# Tuning a minibinder against a Sphingomonas Omp19 domain protein

The target is an alkaline proteinase inhibitor/outer membrane lipoprotein Omp19 domain-containing protein from Sphingomonas sp. Leaf33, possibly just one domain of it. Its binding site consists mostly of loops and strands, with a mix of nonpolar and charged side chains.

Target sequence: MGGEASSNQDSLMMREPSELTGRWTVFAGKTICTLAFTSDRIESANAWRVSDEARCLDGIAPRIVGWRPAPDGIELVSADRRTVVMFDAAGQGRSPQGEAIALRRATD

Starting binder, 68 residues: MSRRDEEEVLERLMPYLIRILKEAKRALSPREYRRVRRAVVFAFWRLERDFDFDVLRRAMRRFIREVQ

Structure prediction before any mutation:
Amino acid sequence: MGGEASSNQDSLMMREPSELTGRWTVFAGKTICTLAFTSDRIESANAWRVSDEARCLDGIAPRIVGWRPAPDGIELVSADRRTVVMFDAAGQGRSPQGEAIALRRATD
Amino acid sequence: MSRRDEEEVLERLMPYLIRILKEAKRALSPREYRRVRRAVVFAFWRLERDFDFDVLRRAMRRFIREVQ
């Protein structure tokens, strides 16, 4: 009986970090940032390192150093463990300035 | 605080939160319950500033299972 198992009744879940590593894209207005969610642990941030070689996030939320899973979502965090951006299960979030932003897995 | 100490703190806290949510589940419509549950789950998750991620994640997974 697997039909009802696909319902949104299990919307509260936490993904494993290994499920989320890889390339991701943040959309903020006309700005598009491609990031890497790495498996490098940053113990002080209680998170894993976000790689942003283009420094694209500096224009959106410059304090971001790391990522981690959250209940039904993903957090981008600063070096002092504070959540800078929270994305929900649909990948929707808000910048520190309150602007709508989105997070999606990058296409090849 | 050691990871073992952190686990003990969460184990002592979780039953109170679970009881509150089980009472809410009995008293609220399913939609209202899900809204309250989400608020409580995220409040509990804010402990990430004080607890190691792996410790908190394990506790959170158990918590979510108990309060679905």
């Amino acid at each position: 009986m697997g039909g009802e198992a696909s319902s949104n009744q299990d919307s509260l879940m936490m993904r494993e970090p290994s499920e989320l590593t890889g390339r991701w894209t943040v959309f903020a207005g006309k700005t598009i940032c491609t990031l890497a969610f790495t498996s490098d642990r940053i113990e002080s941030a209680n998170a894993w390192r976000v790689s942003d070689e283009a420094r694209c996030l500096d224009g959106i939320a410059p304090r971001i150093v790391g990522w981690r899973p959250a209940p039904d979502g993903i957090e981008l965090v600063s070096a002092d463990r504070r959540t800078v951006v929270m994305f929900d299960a649909a990948g929707q979030g808000r910048s520190p300035q309150g602007e709508a932003i989105a997070l999606r897995r990058a296409t090849d | 605080m050691s990871r073992r100490d952190e686990e003990e703190v969460l184990e002592r806290l979780m039953p109170y939160l679970i009881r509150i949510l089980k009472e809410a589940k009995r008293a609220l419509s399913p939609r209202e319950y899900r809204r309250v549950r989400r608020a409580v789950v995220f409040a509990f998750w804010r402990l990430e500033r004080d607890f190691d991620f792996d410790v908190l994640r394990r506790a959170m997974r158990r918590f979510i299972r108990e309060v679905q």

The binder approaches with helix 2, helix 3 and the loop between them. Each variant adds binder mutations to the running best and is compared with it. Every structure and binding verdict here comes from computation, with nothing measured.

## 1. p.Phe42Trp

Put simply, p.Phe42Trp is predicted to leave the binder sticking about as before. In helix 2, Phe42 rests against target Pro71 and Met86, and tryptophan also reaches Ala70 and Glu75. Touching more of the target brings no clear benefit here, so phenylalanine stays.

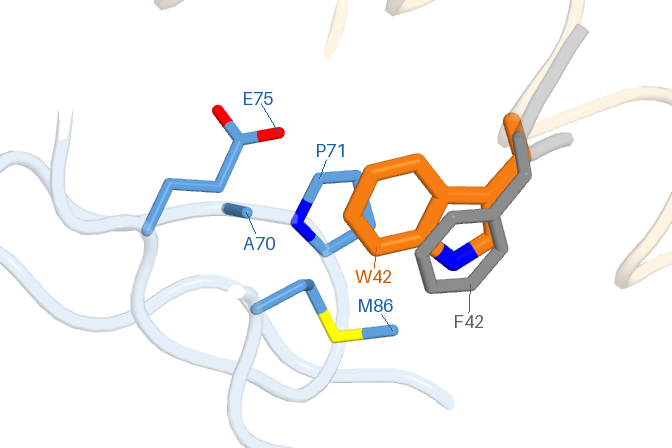
Position 42 in p.Phe42Trp, with the old side chain gray, the new one orange, and target Ala70, Pro71, Glu75 and Met86 blue. Dashes in these pictures mark polar contacts in a single prediction; the text goes by what most predictions agree on, which may be fewer bonds.

## 2. p.Asp52Ser

With p.Asp52Ser, predicted affinity is retained. The loop aspartate forms a salt bridge with target Arg41 but also sits near Glu43, while serine only grazes target Asn46. Removing an attraction and a repulsion together may roughly cancel out. The running best is unchanged.

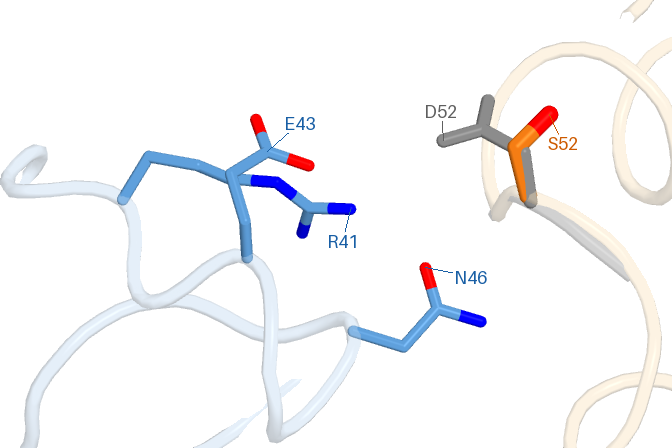
The p.Asp52Ser mutation beside target Arg41, Glu43 and Asn46.

## 3. p.Trp45Glu

Computationally, the binder carrying p.Trp45Glu binds far less favorably than the running best. Trp45, in helix 2, lies against target Met14, Ala70 and Pro71 and hydrogen-bonds to Glu75. The variant cannot be placed reliably, but the likely problem is replacing a large ring with a negative charge on a mostly nonpolar patch beside an acid.

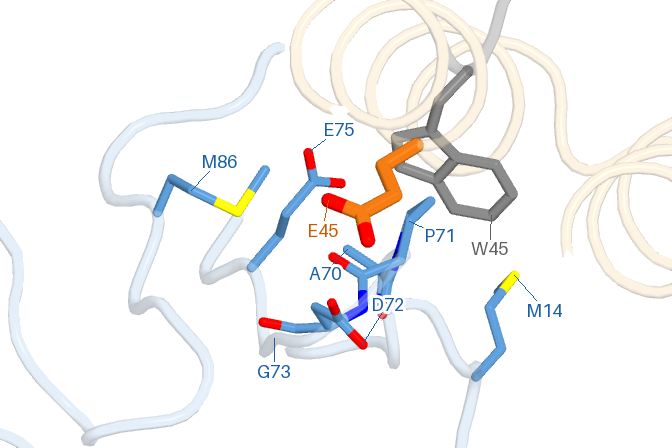
The p.Trp45Glu variant laid onto the earlier design's pose, near target Met14, Ala70, Pro71 and Glu75.

## 4. p.Arg37Asp

In the model, p.Arg37Asp renders the binder less sticky toward the target. Arg37, in helix 2, only brushes target Leu12, and the variant has no dependable bound structure. That faint contact does not explain the loss. Arginine stays.

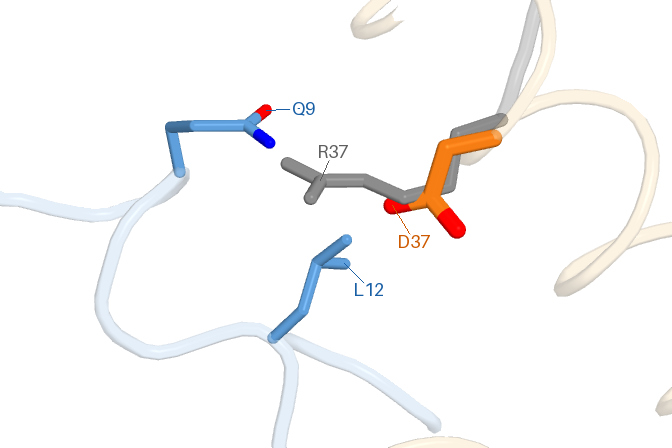
The p.Arg37Asp mutation with target Gln9 and Leu12.

## 5. p.Phe51Glu

In short, p.Phe51Glu is expected to leave the binder holding on much as before. This loop position hydrogen-bonds to target Asn46 through its backbone, which probably explains why either side chain serves. Nearby, binder Asp50 gains a salt bridge to target Arg81 while binder Asp52 loses its bridge to target Arg41. The mutation is not kept.

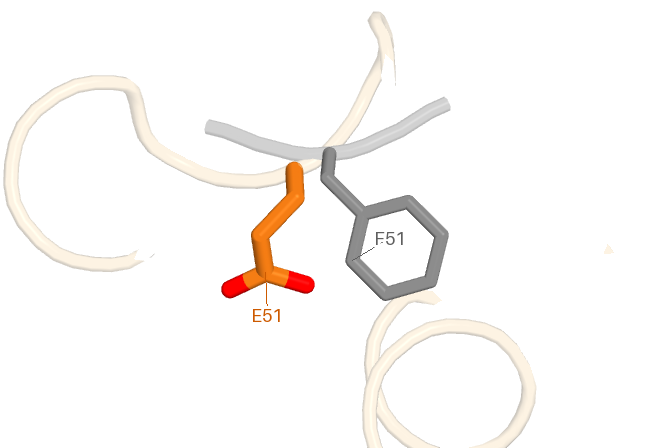
The p.Phe51Glu mutation, with no target residue close enough to draw.

## 6. p.Arg38Pro + p.Arg57Val

For p.Arg38Pro + p.Arg57Val, predicted affinity is diminished. Arg38 in helix 2 pairs with target Asp72, and Arg57 in helix 3 pairs with target Glu16 while touching Met14. Neither replacement can form a salt bridge, and proline may also disturb the helix. The variant's placement is uncertain, and neither mutation can be blamed alone.

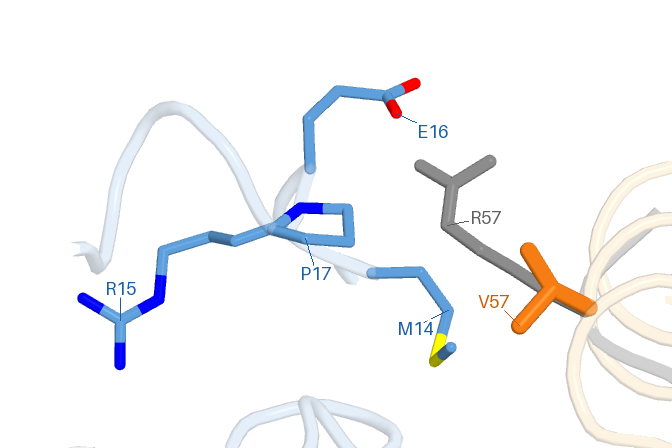
The p.Arg57Val half of the pair, with target Met14, Arg15, Glu16 and Pro17.

## 7. p.Arg49Leu

By computation, the p.Arg49Leu variant binds comparably to the running best. Loop residue Arg49 makes a backbone hydrogen bond to target Arg81 but lies against the similarly charged Arg82. Leucine touches both, shedding the hydrogen bond and the repulsion. It looks like an even trade, and arginine remains.

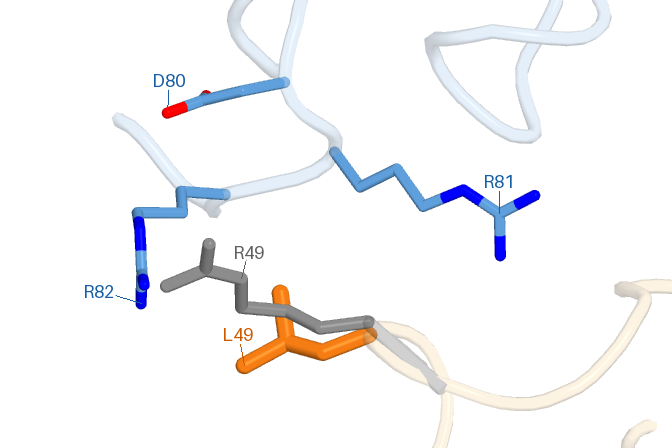
The p.Arg49Leu mutation near target Asp80, Arg81 and Arg82.

## 8. p.Ile64Ala

As modelled, p.Ile64Ala makes the binder no more or less sticky. Both side chains reach target Leu12 from helix 3, suggesting that this contact does not need the full bulk of isoleucine. The starting design is still the running best.

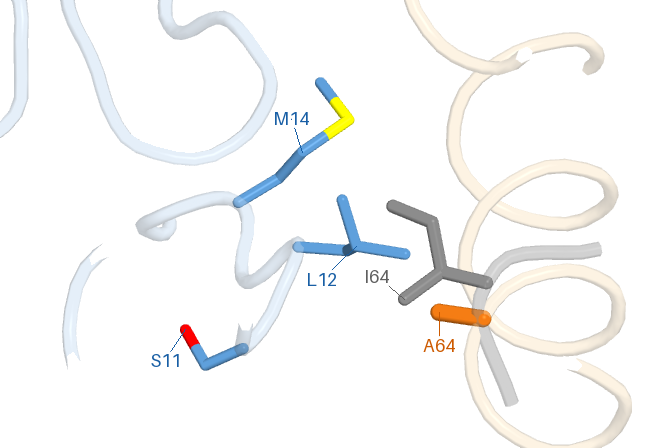
The p.Ile64Ala mutation beside target Ser11, Leu12 and Met14.

## 9. p.Arg57Tyr

Put simply, p.Arg57Tyr is predicted to make the binder stick more tightly. Tyrosine gives up the salt bridge to target Glu16, keeps contact with Met14, and adds Arg15 and Pro17, hydrogen-bonding to the Arg15 backbone. A ring with a polar tip seems to suit this surface better than a flexible charge. The mutation is carried forward.

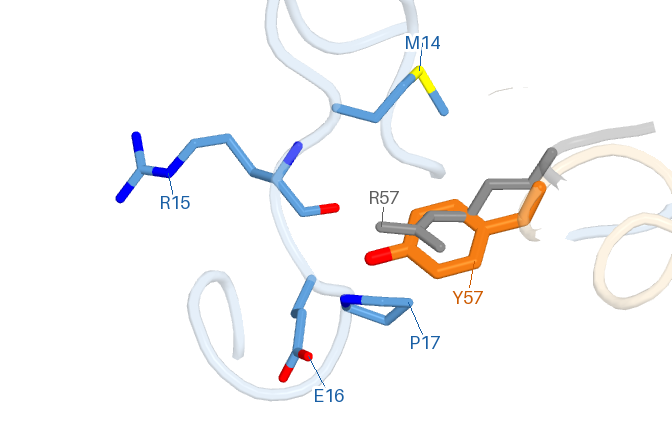
The p.Arg57Tyr mutation among target Met14, Arg15, Glu16 and Pro17.

## 10. p.Glu48Gln + p.Arg61Glu

With p.Glu48Gln + p.Arg61Glu, computed affinity holds about level. At the end of helix 2, Gln48 loses the salt bridge to target Arg68 but escapes repulsion from Glu75. In helix 3, Glu61 turns a bridge with target Glu16 into a like-charge pairing. Either these bridges matter little or the effects offset each other. Neither mutation is kept.

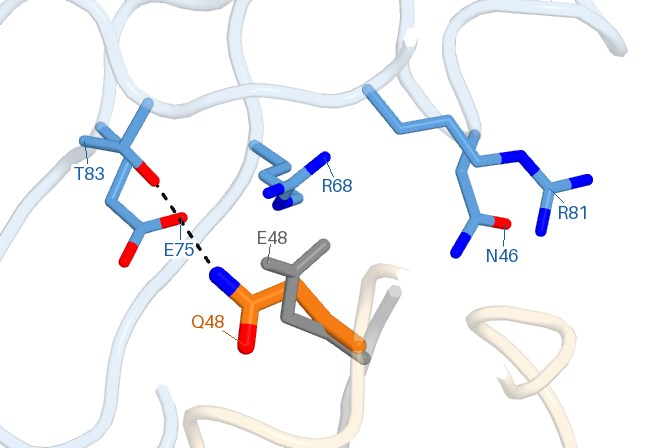
The p.Glu48Gln half of the pair, with target Asn46, Arg68 and Glu75.

## 11. p.Trp45Phe

Computationally, the binder carrying p.Trp45Phe binds more favorably and becomes the running best. Phenylalanine still meets target Met14, Ala70, Pro71 and Glu75, although the hydrogen bond to Glu75 is gone. Binder Tyr57 also gains contact with target Pro69. Together with the glutamate result, this suggests that nonpolar fit matters more here than hydrogen bonding.

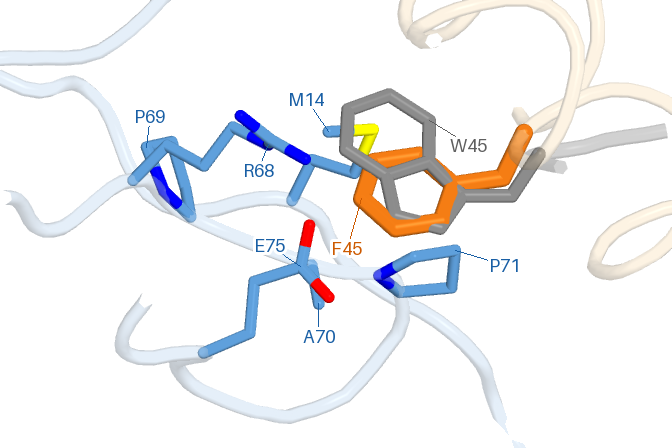
The p.Trp45Phe mutation against target Met14, Ala70, Pro71 and Glu75.

## 12. p.Arg49Tyr + p.Phe53Gln

In the model, p.Arg49Tyr + p.Phe53Gln renders the binder far less sticky. Tyr49 keeps the backbone hydrogen bond to target Arg81 and leans on Arg81 and Arg82. At the start of helix 3, Phe53 touches target Met14, Asn46, Trp48, Arg68 and Pro69, whereas glutamine loses Met14 and Pro69. Reduced nonpolar contact is a plausible cause, though the tyrosine may contribute. Both are dropped.

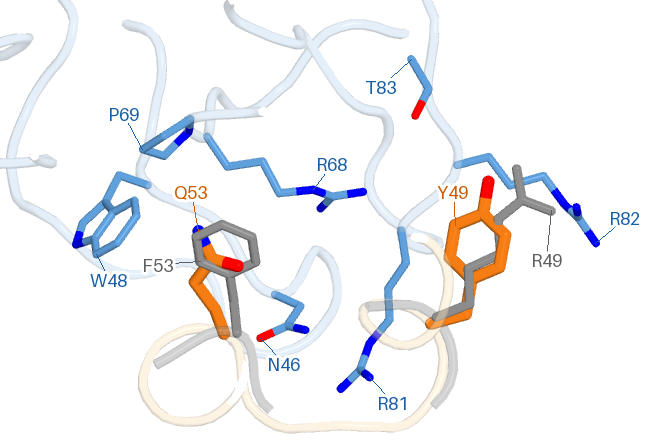
The p.Arg49Tyr + p.Phe53Gln pair with target Asn46, Trp48, Arg68, Pro69, Arg81 and Arg82.

## 13. p.Glu48Phe + p.Ile64Val

In short, p.Glu48Phe + p.Ile64Val is expected to tighten the binder's hold. Phe48 has no lasting target contact, giving up glutamate's links to target Asn46 and Arg68 along with its repulsion from Glu75. Val64 keeps target Leu12 but loses Met14, and binder Arg49 gains a backbone hydrogen bond to target Asn46. These contacts do not clearly explain the gain or show which mutation supplies it. Both are carried forward.

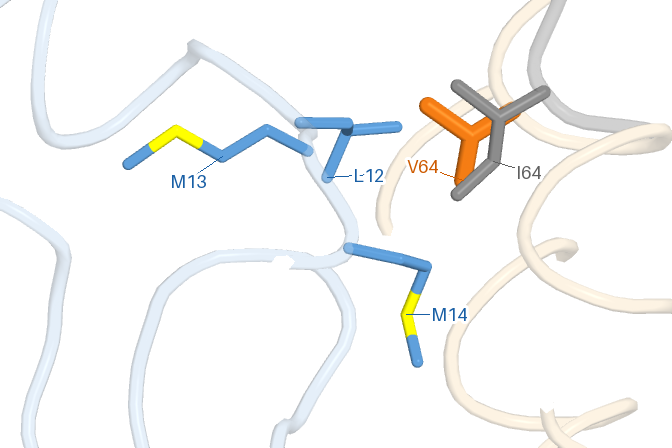
The p.Ile64Val half of the pair, beside target Leu12, Met13 and Met14.

## 14. p.Phe53Leu

With p.Phe53Leu, predicted affinity improves over the running best. Leucine stays against target Asn46 and Trp48 and exchanges Arg68 and Pro69 for Arg41 and Ala47. Binder Arg49 gains hydrogen bonds to the backbone of target Ala45 and Asn46. The smaller hydrophobic side chain may let the neighboring loop settle more closely. This mutation is kept.

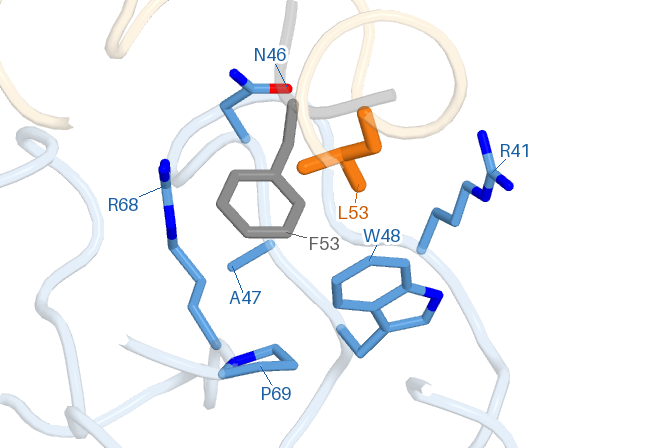
The p.Phe53Leu mutation among target Arg41, Asn46, Ala47, Trp48, Arg68 and Pro69.

## 15. p.Arg34Met + p.Leu53Arg

By computation, the p.Arg34Met + p.Leu53Arg variant binds far less favorably. In helix 2, Met34 loses the salt bridge to target Asp10. Arg53 keeps leucine's neighbors and pairs with target Glu43, but brings positive charge close to Arg41. Binder Arg49 also loses its bonds to the backbone of target Ala45 and Asn46. Either mutation could be costly, and neither is kept.

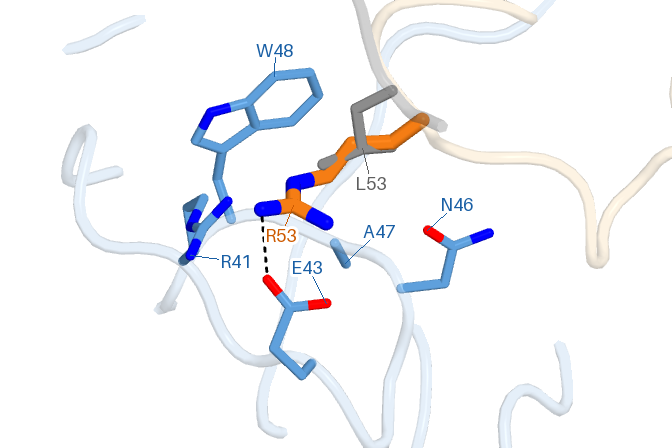
The p.Leu53Arg half of the pair, with target Arg41, Glu43, Asn46, Ala47 and Trp48.

## 16. p.Arg34Gly + p.Arg49Glu

As modelled, p.Arg34Gly + p.Arg49Glu leaves the binder less sticky. Glycine removes the bridge to target Asp10 and may loosen helix 2. Glu49 keeps its own backbone bonds to target Asn46 and Arg68, but loses arginine's reach to the Ala45 and Asn46 backbone. Relief from repulsion by target Arg68 and Arg81 apparently cannot cover the combined losses.

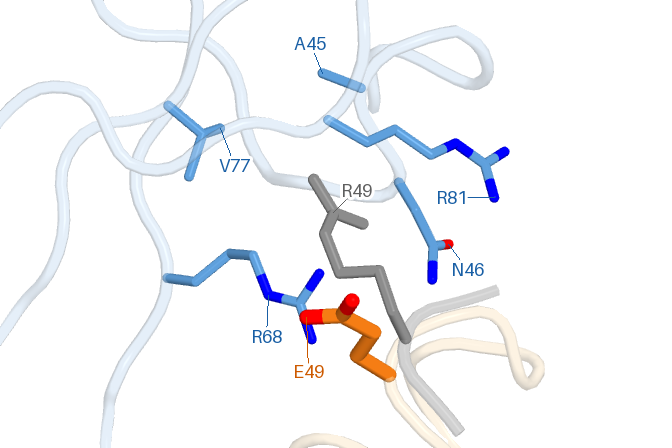
The p.Arg49Glu half of the pair, near target Ala45, Asn46, Arg68 and Arg81.

## 17. p.Tyr57Arg

Put simply, p.Tyr57Arg is predicted to make the binder stick less tightly. By now Tyr57 nestles against target Met14, Trp48 and Pro69, hydrogen-bonding to Arg68 and the Pro69 backbone. Arginine recovers the bridge to target Glu16 but retains only Met14 from that set. The reversal supports the preference for tyrosine, even in a changed background.

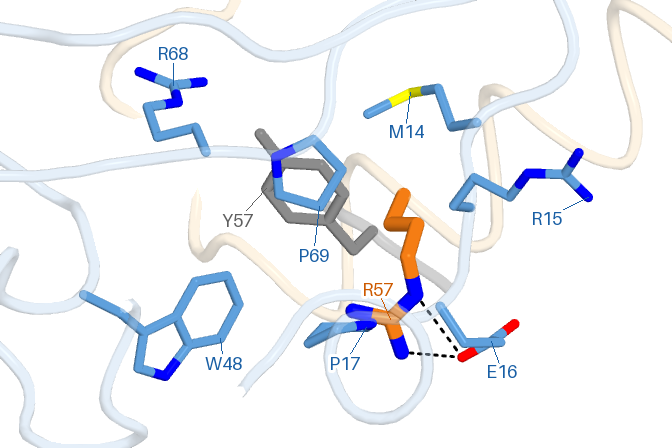
The p.Tyr57Arg mutation with target Met14, Glu16, Trp48, Arg68 and Pro69.

## 18. p.Asp50Leu

For p.Asp50Leu, predicted affinity is greatly diminished. The loop aspartate forms a salt bridge with target Arg81, which leucine can only rest against. Binder Arg49 also loses its bonds to the backbone of target Ala45 and Asn46, so the charge pair may help position the whole loop. Aspartate stays.

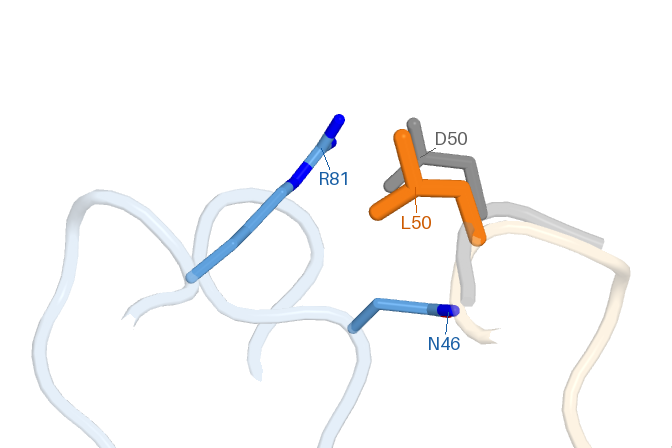
The p.Asp50Leu mutation beside target Asn46 and Arg81.

## What this target wants from a binder

The best design overall is variant 14, carrying p.Trp45Phe + p.Glu48Phe + p.Phe53Leu + p.Arg57Tyr + p.Ile64Val. It is predicted to bind far better than the start, and its interface is modelled with confidence.

Final sequence: MSRRDEEEVLERLMPYLIRILKEAKRALSPREYRRVRRAVVFAFFRLFRDFDLDVLYRAMRRFVREVQ

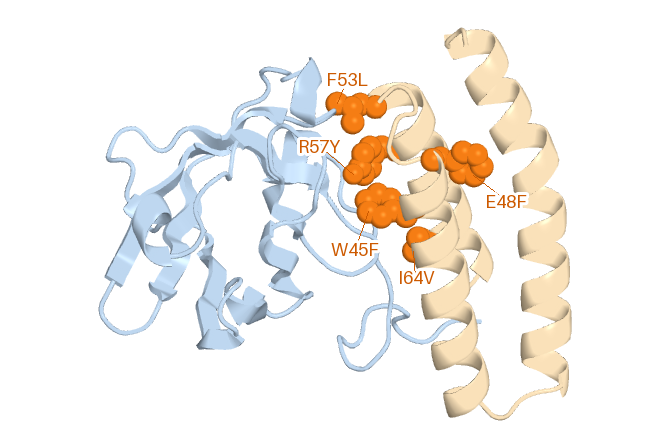
The whole final complex, with the target pale blue, the binder pale orange, and side chains that differ from the start as orange spheres.

The predictions favor a largely nonpolar center built from binder positions 45, 53 and 57. That means phenylalanine at 45 over target Ala70 and Pro71, leucine at 53 against target Ala47 and Trp48, and tyrosine at 57 against target Met14, Trp48 and Pro69. At both 45 and 53, a somewhat smaller hydrophobic side chain does better than the original.

Around that center, they favor keeping binder Asp50 opposite target Arg81, and binder Arg37, which ends up hydrogen-bonded to the backbone of target Asp10. Binder Arg34 and Arg38 pair with target Asp10 and Asp72, though their value is only suggested by double mutations. The same caution applies to binder Arg49, which tolerates leucine before its later hydrogen bonds form. Positions 42, 51, 52 and 64 tolerate the single substitutions tried in the starting design, while Phe48 and Val64 are supported only as a pair.

The predictions argue against an acid at binder position 37 or 45, leucine in place of Asp50, and a return to arginine at 57. With less certainty, they also argue against a polar or charged side chain at 53.